# Substitutions in a minibinder against an Actinomycetes peptidase inhibitor

The target was a peptidase inhibitor from Actinomycetes.

Target sequence: MRKVRNAITRTVAAAAVLAAGSVLTLGGSAAAAEAGAAATIHGCPSGAVCLYPNGSWANDKPTYIFYSYGAHKIYNQYGIKRIYNHQTGGATARNCYDAAGNNCGGYQKANTYADYDYTPYNSIRLVK

Starting binder: QSDGRPSSADQVEHFRKEMRYYRKKKAKETRKSARMVETARRAALRTLRRFLETATDPAHRAEAERFIRELEA

All structures and binding changes were computed rather than measured, reflecting how a prediction model rated each variant's interface.

## E18→F

E18→F, in the binder's first helix, was predicted to impair binding severely. Glutamate had hydrogen-bonded to target Y121, whereas phenylalanine, unable to do so, lay against target Y97. The binder shifted, and its H14 lost a hydrogen bond to the backbone of target G106, suggesting that the ring disturbed the helix's placement.

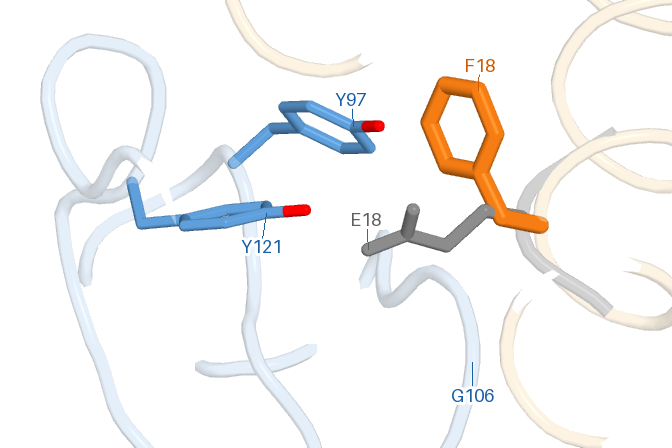
E18→F near target Y97, G106 and Y121, with the old binder overlaid on the new pose (old side chain gray, new orange, target residues blue). Throughout, dashed lines are the polar contacts of just the one model drawn; the text counts only contacts that most of the models share.

## R35→L + T47→R + R50→A

With these second-helix substitutions, the modelled interface deteriorated sharply. Binder R35 had made no lasting contact, but T47 had touched target Y116 and hydrogen-bonded to the D117 backbone, while binder R50 had formed a salt bridge with target D115. The candidate could not be placed reliably. Crowding at 47 and lost contacts at 50 were both plausible causes.

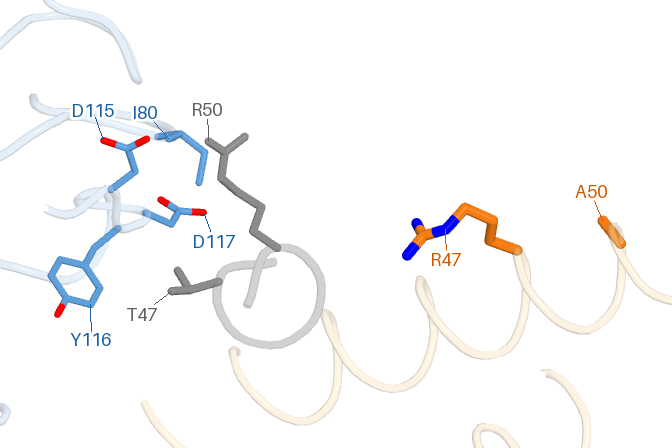
T47→R + R50→A overlaid on the parent's pose, near target I80, D115, Y116 and D117.

## E18→G

E18→G gave a far poorer predicted binder with an uncertain placement. Glycine removed the side chain that had hydrogen-bonded to target Y121, and its flexibility may also have destabilized the helix.

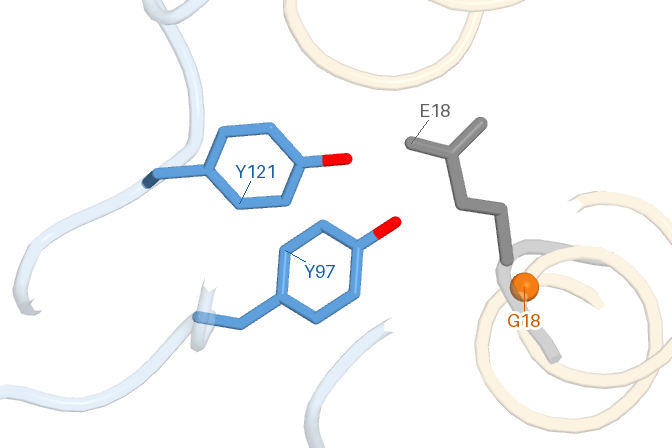
E18→G overlaid on the parent's pose, beside target Y97 and Y121.

## G4→R + Y21→L + K24→Q

Together, these substitutions were predicted to impair binding greatly. Binder G4 had shared a backbone hydrogen bond with target Y113, binder Y21 had rested on target Y97 and N103, and binder K24 had only grazed N103. No dependable arrangement emerged, and the damage could not be assigned to one substitution.

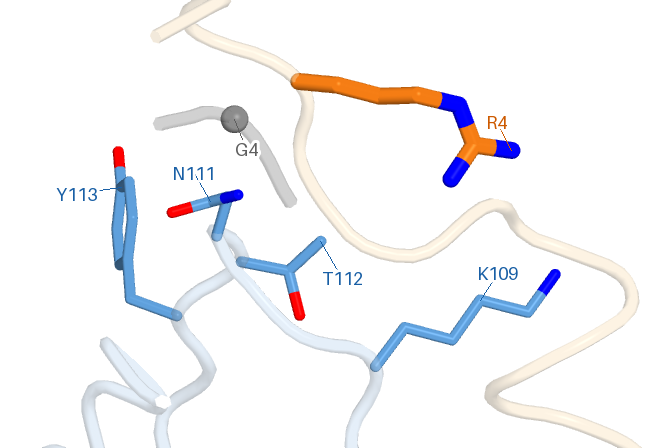
G4→R overlaid on the parent's pose, near target N111, T112 and Y113.

## Y21→K

The modelled interface deteriorated badly with Y21→K, leaving the binder's position unresolved. A flexible, charged lysine was probably a poor replacement for the ring that had covered target Y97 and N103.

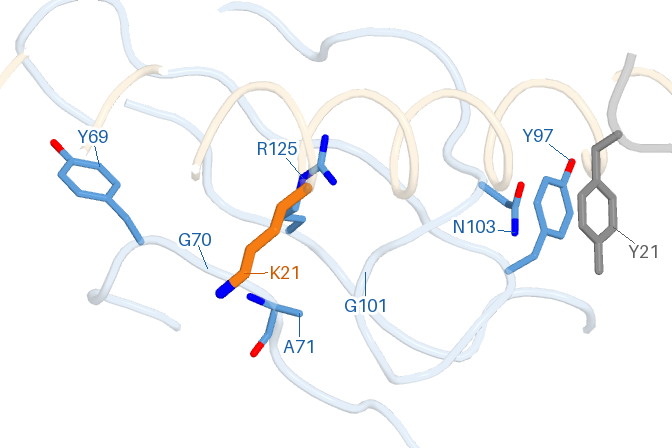
Y21→K overlaid on the parent's pose, near target Y97, N103 and R125.

## D3→I + K17→R + E18→R

This candidate was a much poorer predicted binder, with no trustworthy placement. Binder D3 had only brushed target Y113, and binder K17 had lain over target G105 and G106, near the positive R94. Keeping that charge at 17 while reversing it at 18, the partner of target Y121, may have made the helix too positive.

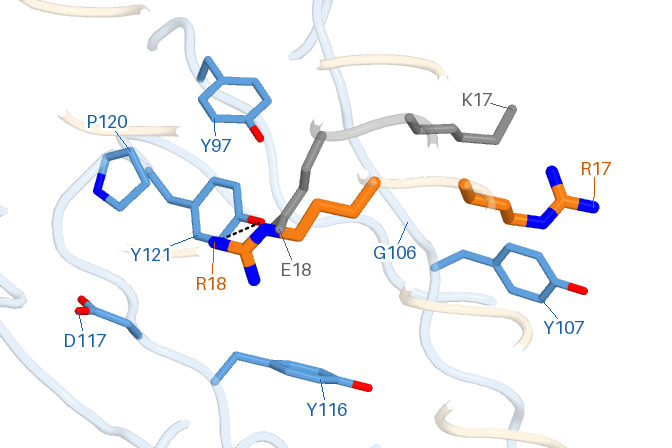
E18→R + K17→R near target Y97, G106 and Y121.

## T47→S

T47→S was predicted to improve binding greatly. Serine kept threonine's contact with target Y116 and its hydrogen bond to the D117 backbone, so the local contacts did not explain the gain.

Elsewhere, binder F15 met target Y116, binder E13 met target Y107, and binder P6 moved from target A114 to Y113, while binder H14 lost its bond to target G106. Removing a methyl group may have let the helices settle more comfortably. This candidate replaced the starting design as the parent.

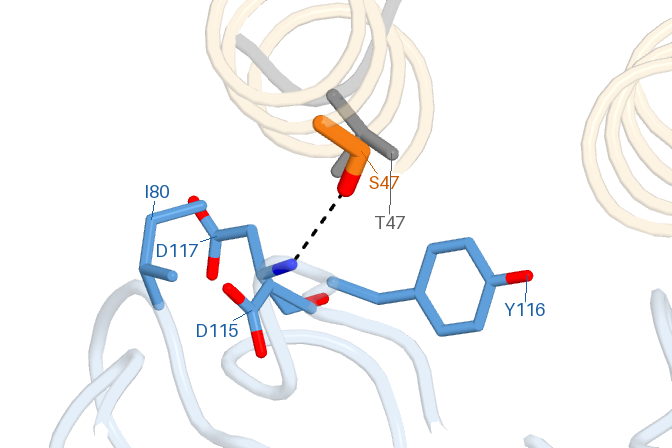
T47→S beside target D115, Y116 and D117.

## R5→L + P6→L + K17→H

The modelled interface improved with this combination. In the binder's opening loop, L5 rested against target Y113, which R5 had only skimmed. Binder P6 had touched Y113, whereas L6 reached target K109, T112 and A114 and formed a backbone hydrogen bond with Y113. Unlike proline, leucine has a backbone NH, which may have helped it pair with this strand.

Binder H17 lay over target G105 and G106, whereas K17 had touched target Y107. Binder D3 gained contact with target Y84, and binder H14 regained bonds to target G106 and Y121, although binder E13 left Y107. No substitution could be credited alone, and all were carried forward in the new parent.

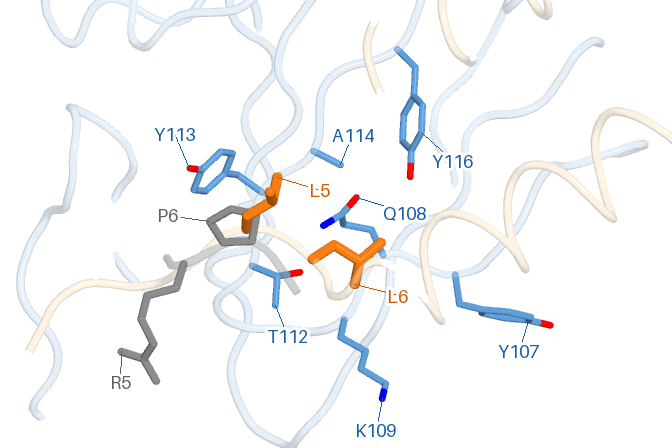
P6→L + R5→L near target K109, T112, Y113 and A114.

## L5→G

L5→G left predicted binding essentially unchanged, and the parent was retained. Glycine gave up most of the contact with target Y113, suggesting that the leucine side chain contributed little.

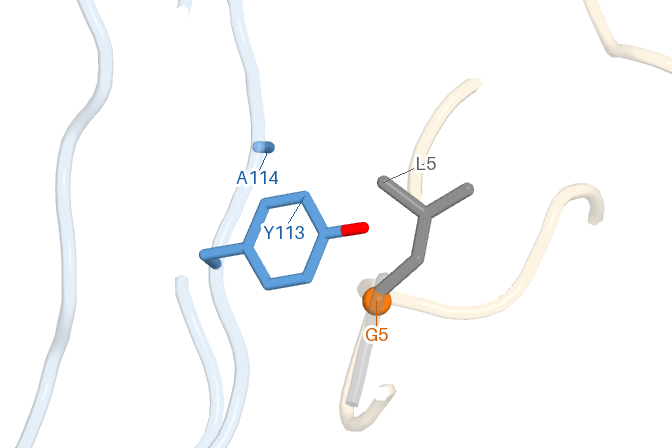
L5→G beside target Y113 and A114.

## L5→Q + M36→A + R50→Y

This candidate was about level with the parent as a predicted binder and was not kept. Binder Q5 still touched target Y113, and position 36 still lacked a steady partner. Binder Y50 preserved packing against target I80 and D115, trading the D115 salt bridge for a hydrogen bond, so a positive charge seemed dispensable there. Binder H14 lost its bonds to target G106 and Y121.

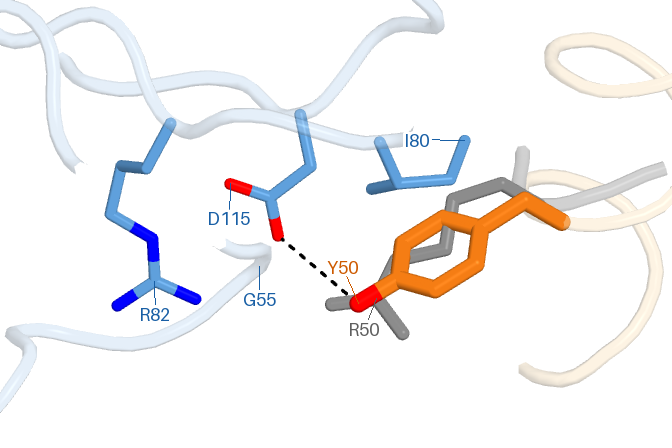
R50→Y among target G55, I80, R82 and D115.

## L6→I + H14→E + Y21→F

The modelled interface held steady under these substitutions, and the parent stayed. Binder I6 kept the backbone bond to target Y113. Binder F21 still covered target Y97 and N103, implying that the tyrosine hydroxyl was unnecessary. Binder E14 lacked histidine's bond to target Y121, while binder Q11 gained one to the target's D115 backbone.

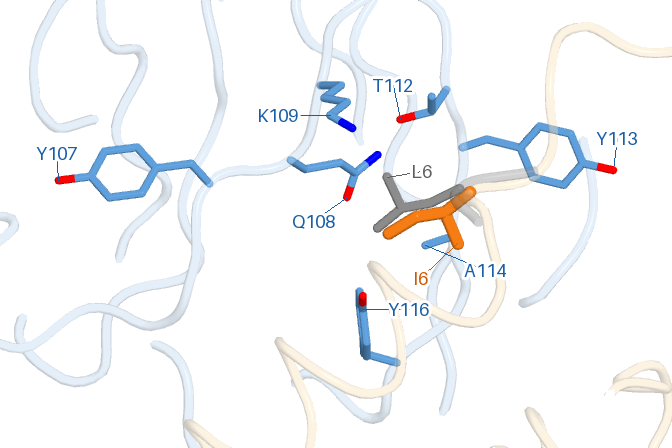
L6→I near target Q108, Y113 and A114.

## G4→Y

G4→Y made no appreciable difference to predicted binding and was not adopted. The hydrogen bonds to target N111 and Y113 survived, presumably because they used the backbone and the ring could be accommodated.

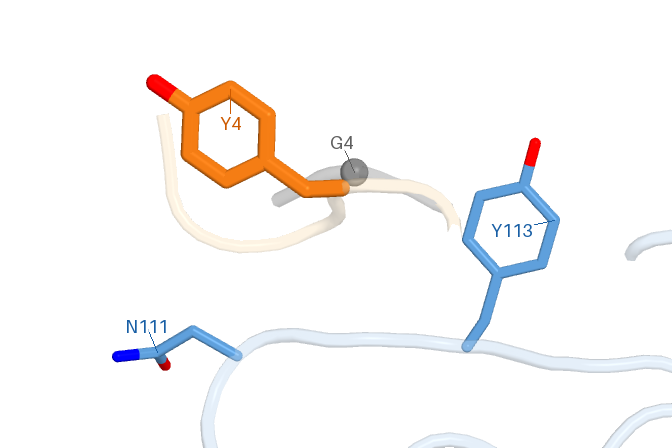
G4→Y beside target N111 and Y113.

## D3→Y + Y21→M + R46→K

These substitutions produced a far poorer predicted binder, with no reliable placement. Each altered a contact: binder D3 had hydrogen-bonded to target Y84, binder Y21 had covered target Y97 and N103, and binder R46 had formed a salt bridge with target D117. Their effects could not be separated.

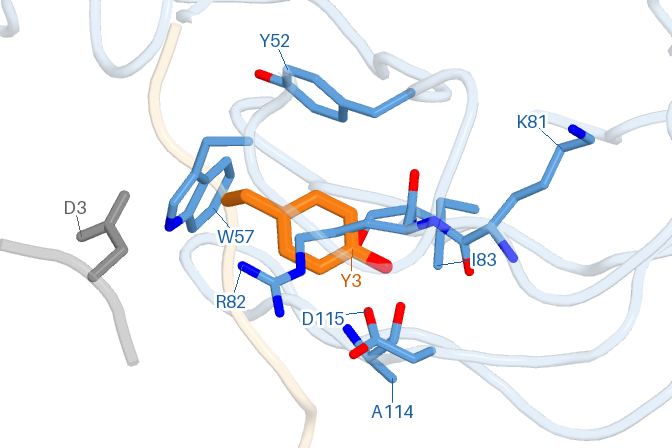
D3→Y overlaid on the parent's pose, with target Y52, W57, R82 and D115.

## L5→R + H17→F + Y21→P

Predicted binding stayed much the same with this set, which was not carried forward. Binder R5 touched target Y113 despite the target's like-charged R82 nearby, and binder F17 extended across target G105 and G106 to Y107. Binder P21 retained contact with target Y97 and N103, so an aromatic residue at 21 was not essential in this setting.

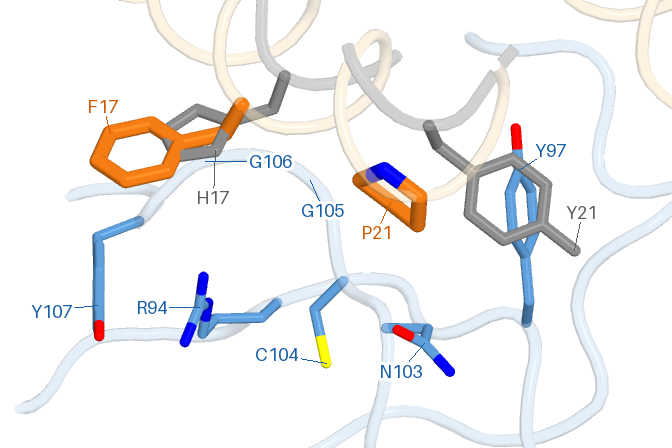
H17→F + Y21→P near target Y97, N103, G105, G106 and Y107.

## L5→R + E18→S + R50→H

The modelled interface neither improved nor deteriorated appreciably, so the parent remained. Binder H50 hydrogen-bonded to target D115, which now formed its salt bridge with binder R5. Binder S18 lost glutamate's bond to target Y121. That bond thus appeared dispensable here, perhaps because this parent or the accompanying substitutions compensated.

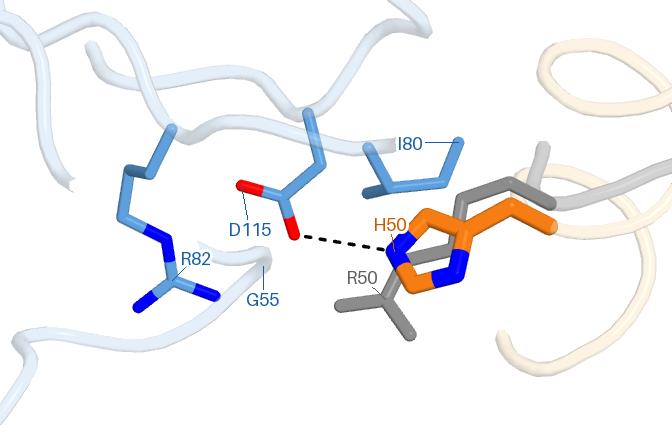
R50→H among target G55, I80, R82 and D115.

## H14→I

H14→I yielded a comparable predicted binder and was not retained. Isoleucine lost the hydrogen bonds to target G106 and Y121 but lay against target G106 and Y116, suggesting that nonpolar packing was enough.

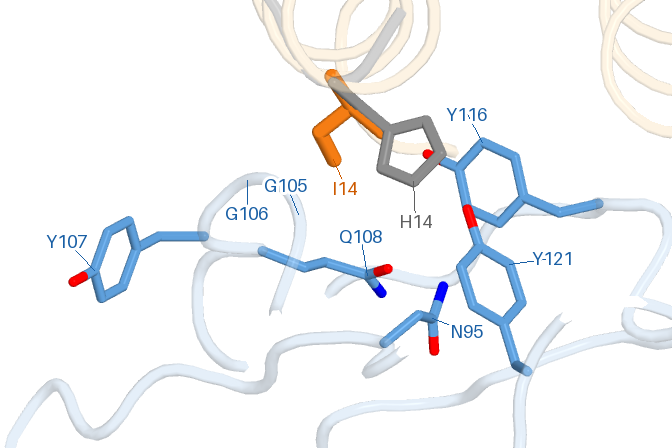
H14→I near target G106, Y116 and Y121.

## L5→P

L5→P had little effect on predicted binding and did not displace the parent. Proline touched target Y113 as leucine had, and binder L6 added a contact with target Q108.

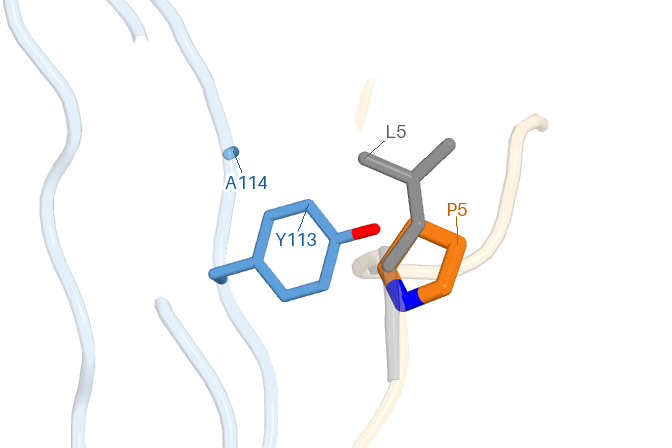
L5→P beside target Y113 and A114.

## What the target wants from a binder

The best design carried R5→L + P6→L + K17→H + T47→S and was a far better predicted binder than the start, with a confidently modelled interface.

Final binder: QSDGLLSSADQVEHFRHEMRYYRKKKAKETRKSARMVETARRAALRSLRRFLETATDPAHRAEAERFIRELEA

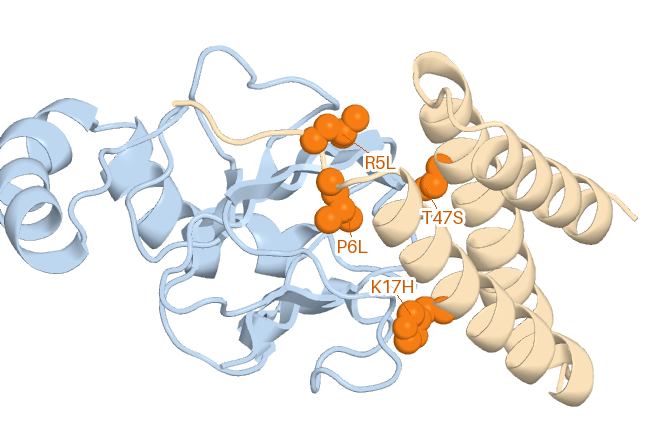
The final complex, with the target pale blue, the binder pale orange and side chains differing from the start as orange spheres.

Most clearly, the predictions favored a small serine at binder position 47, against target Y116 and the D117 backbone. They also favored a loop whose backbone paired with target N111 and Y113, with leucine or isoleucine at binder position 6. Position 5 accepted many side chains.

Along the first helix, histidine, glutamate or isoleucine at 14 served against target Y116, and histidine or phenylalanine at 17 suited target G105 and G106. Tyrosine, phenylalanine or proline at 21 covered target Y97 and N103. On the second helix, binder T39 and A43 rested on target P120, binder R46 paired with target D117, and position 50 accepted side chains that both packed and hydrogen-bonded at target D115.

The predictions disfavored lysine at binder position 21 and phenylalanine or glycine at 18, at least in the starting design. Substitutions such as T47→R, R50→A, E18→R, D3→Y, R46→K, Y21→L and Y21→M appeared only within unfavorable combinations, which warranted caution without establishing individual blame.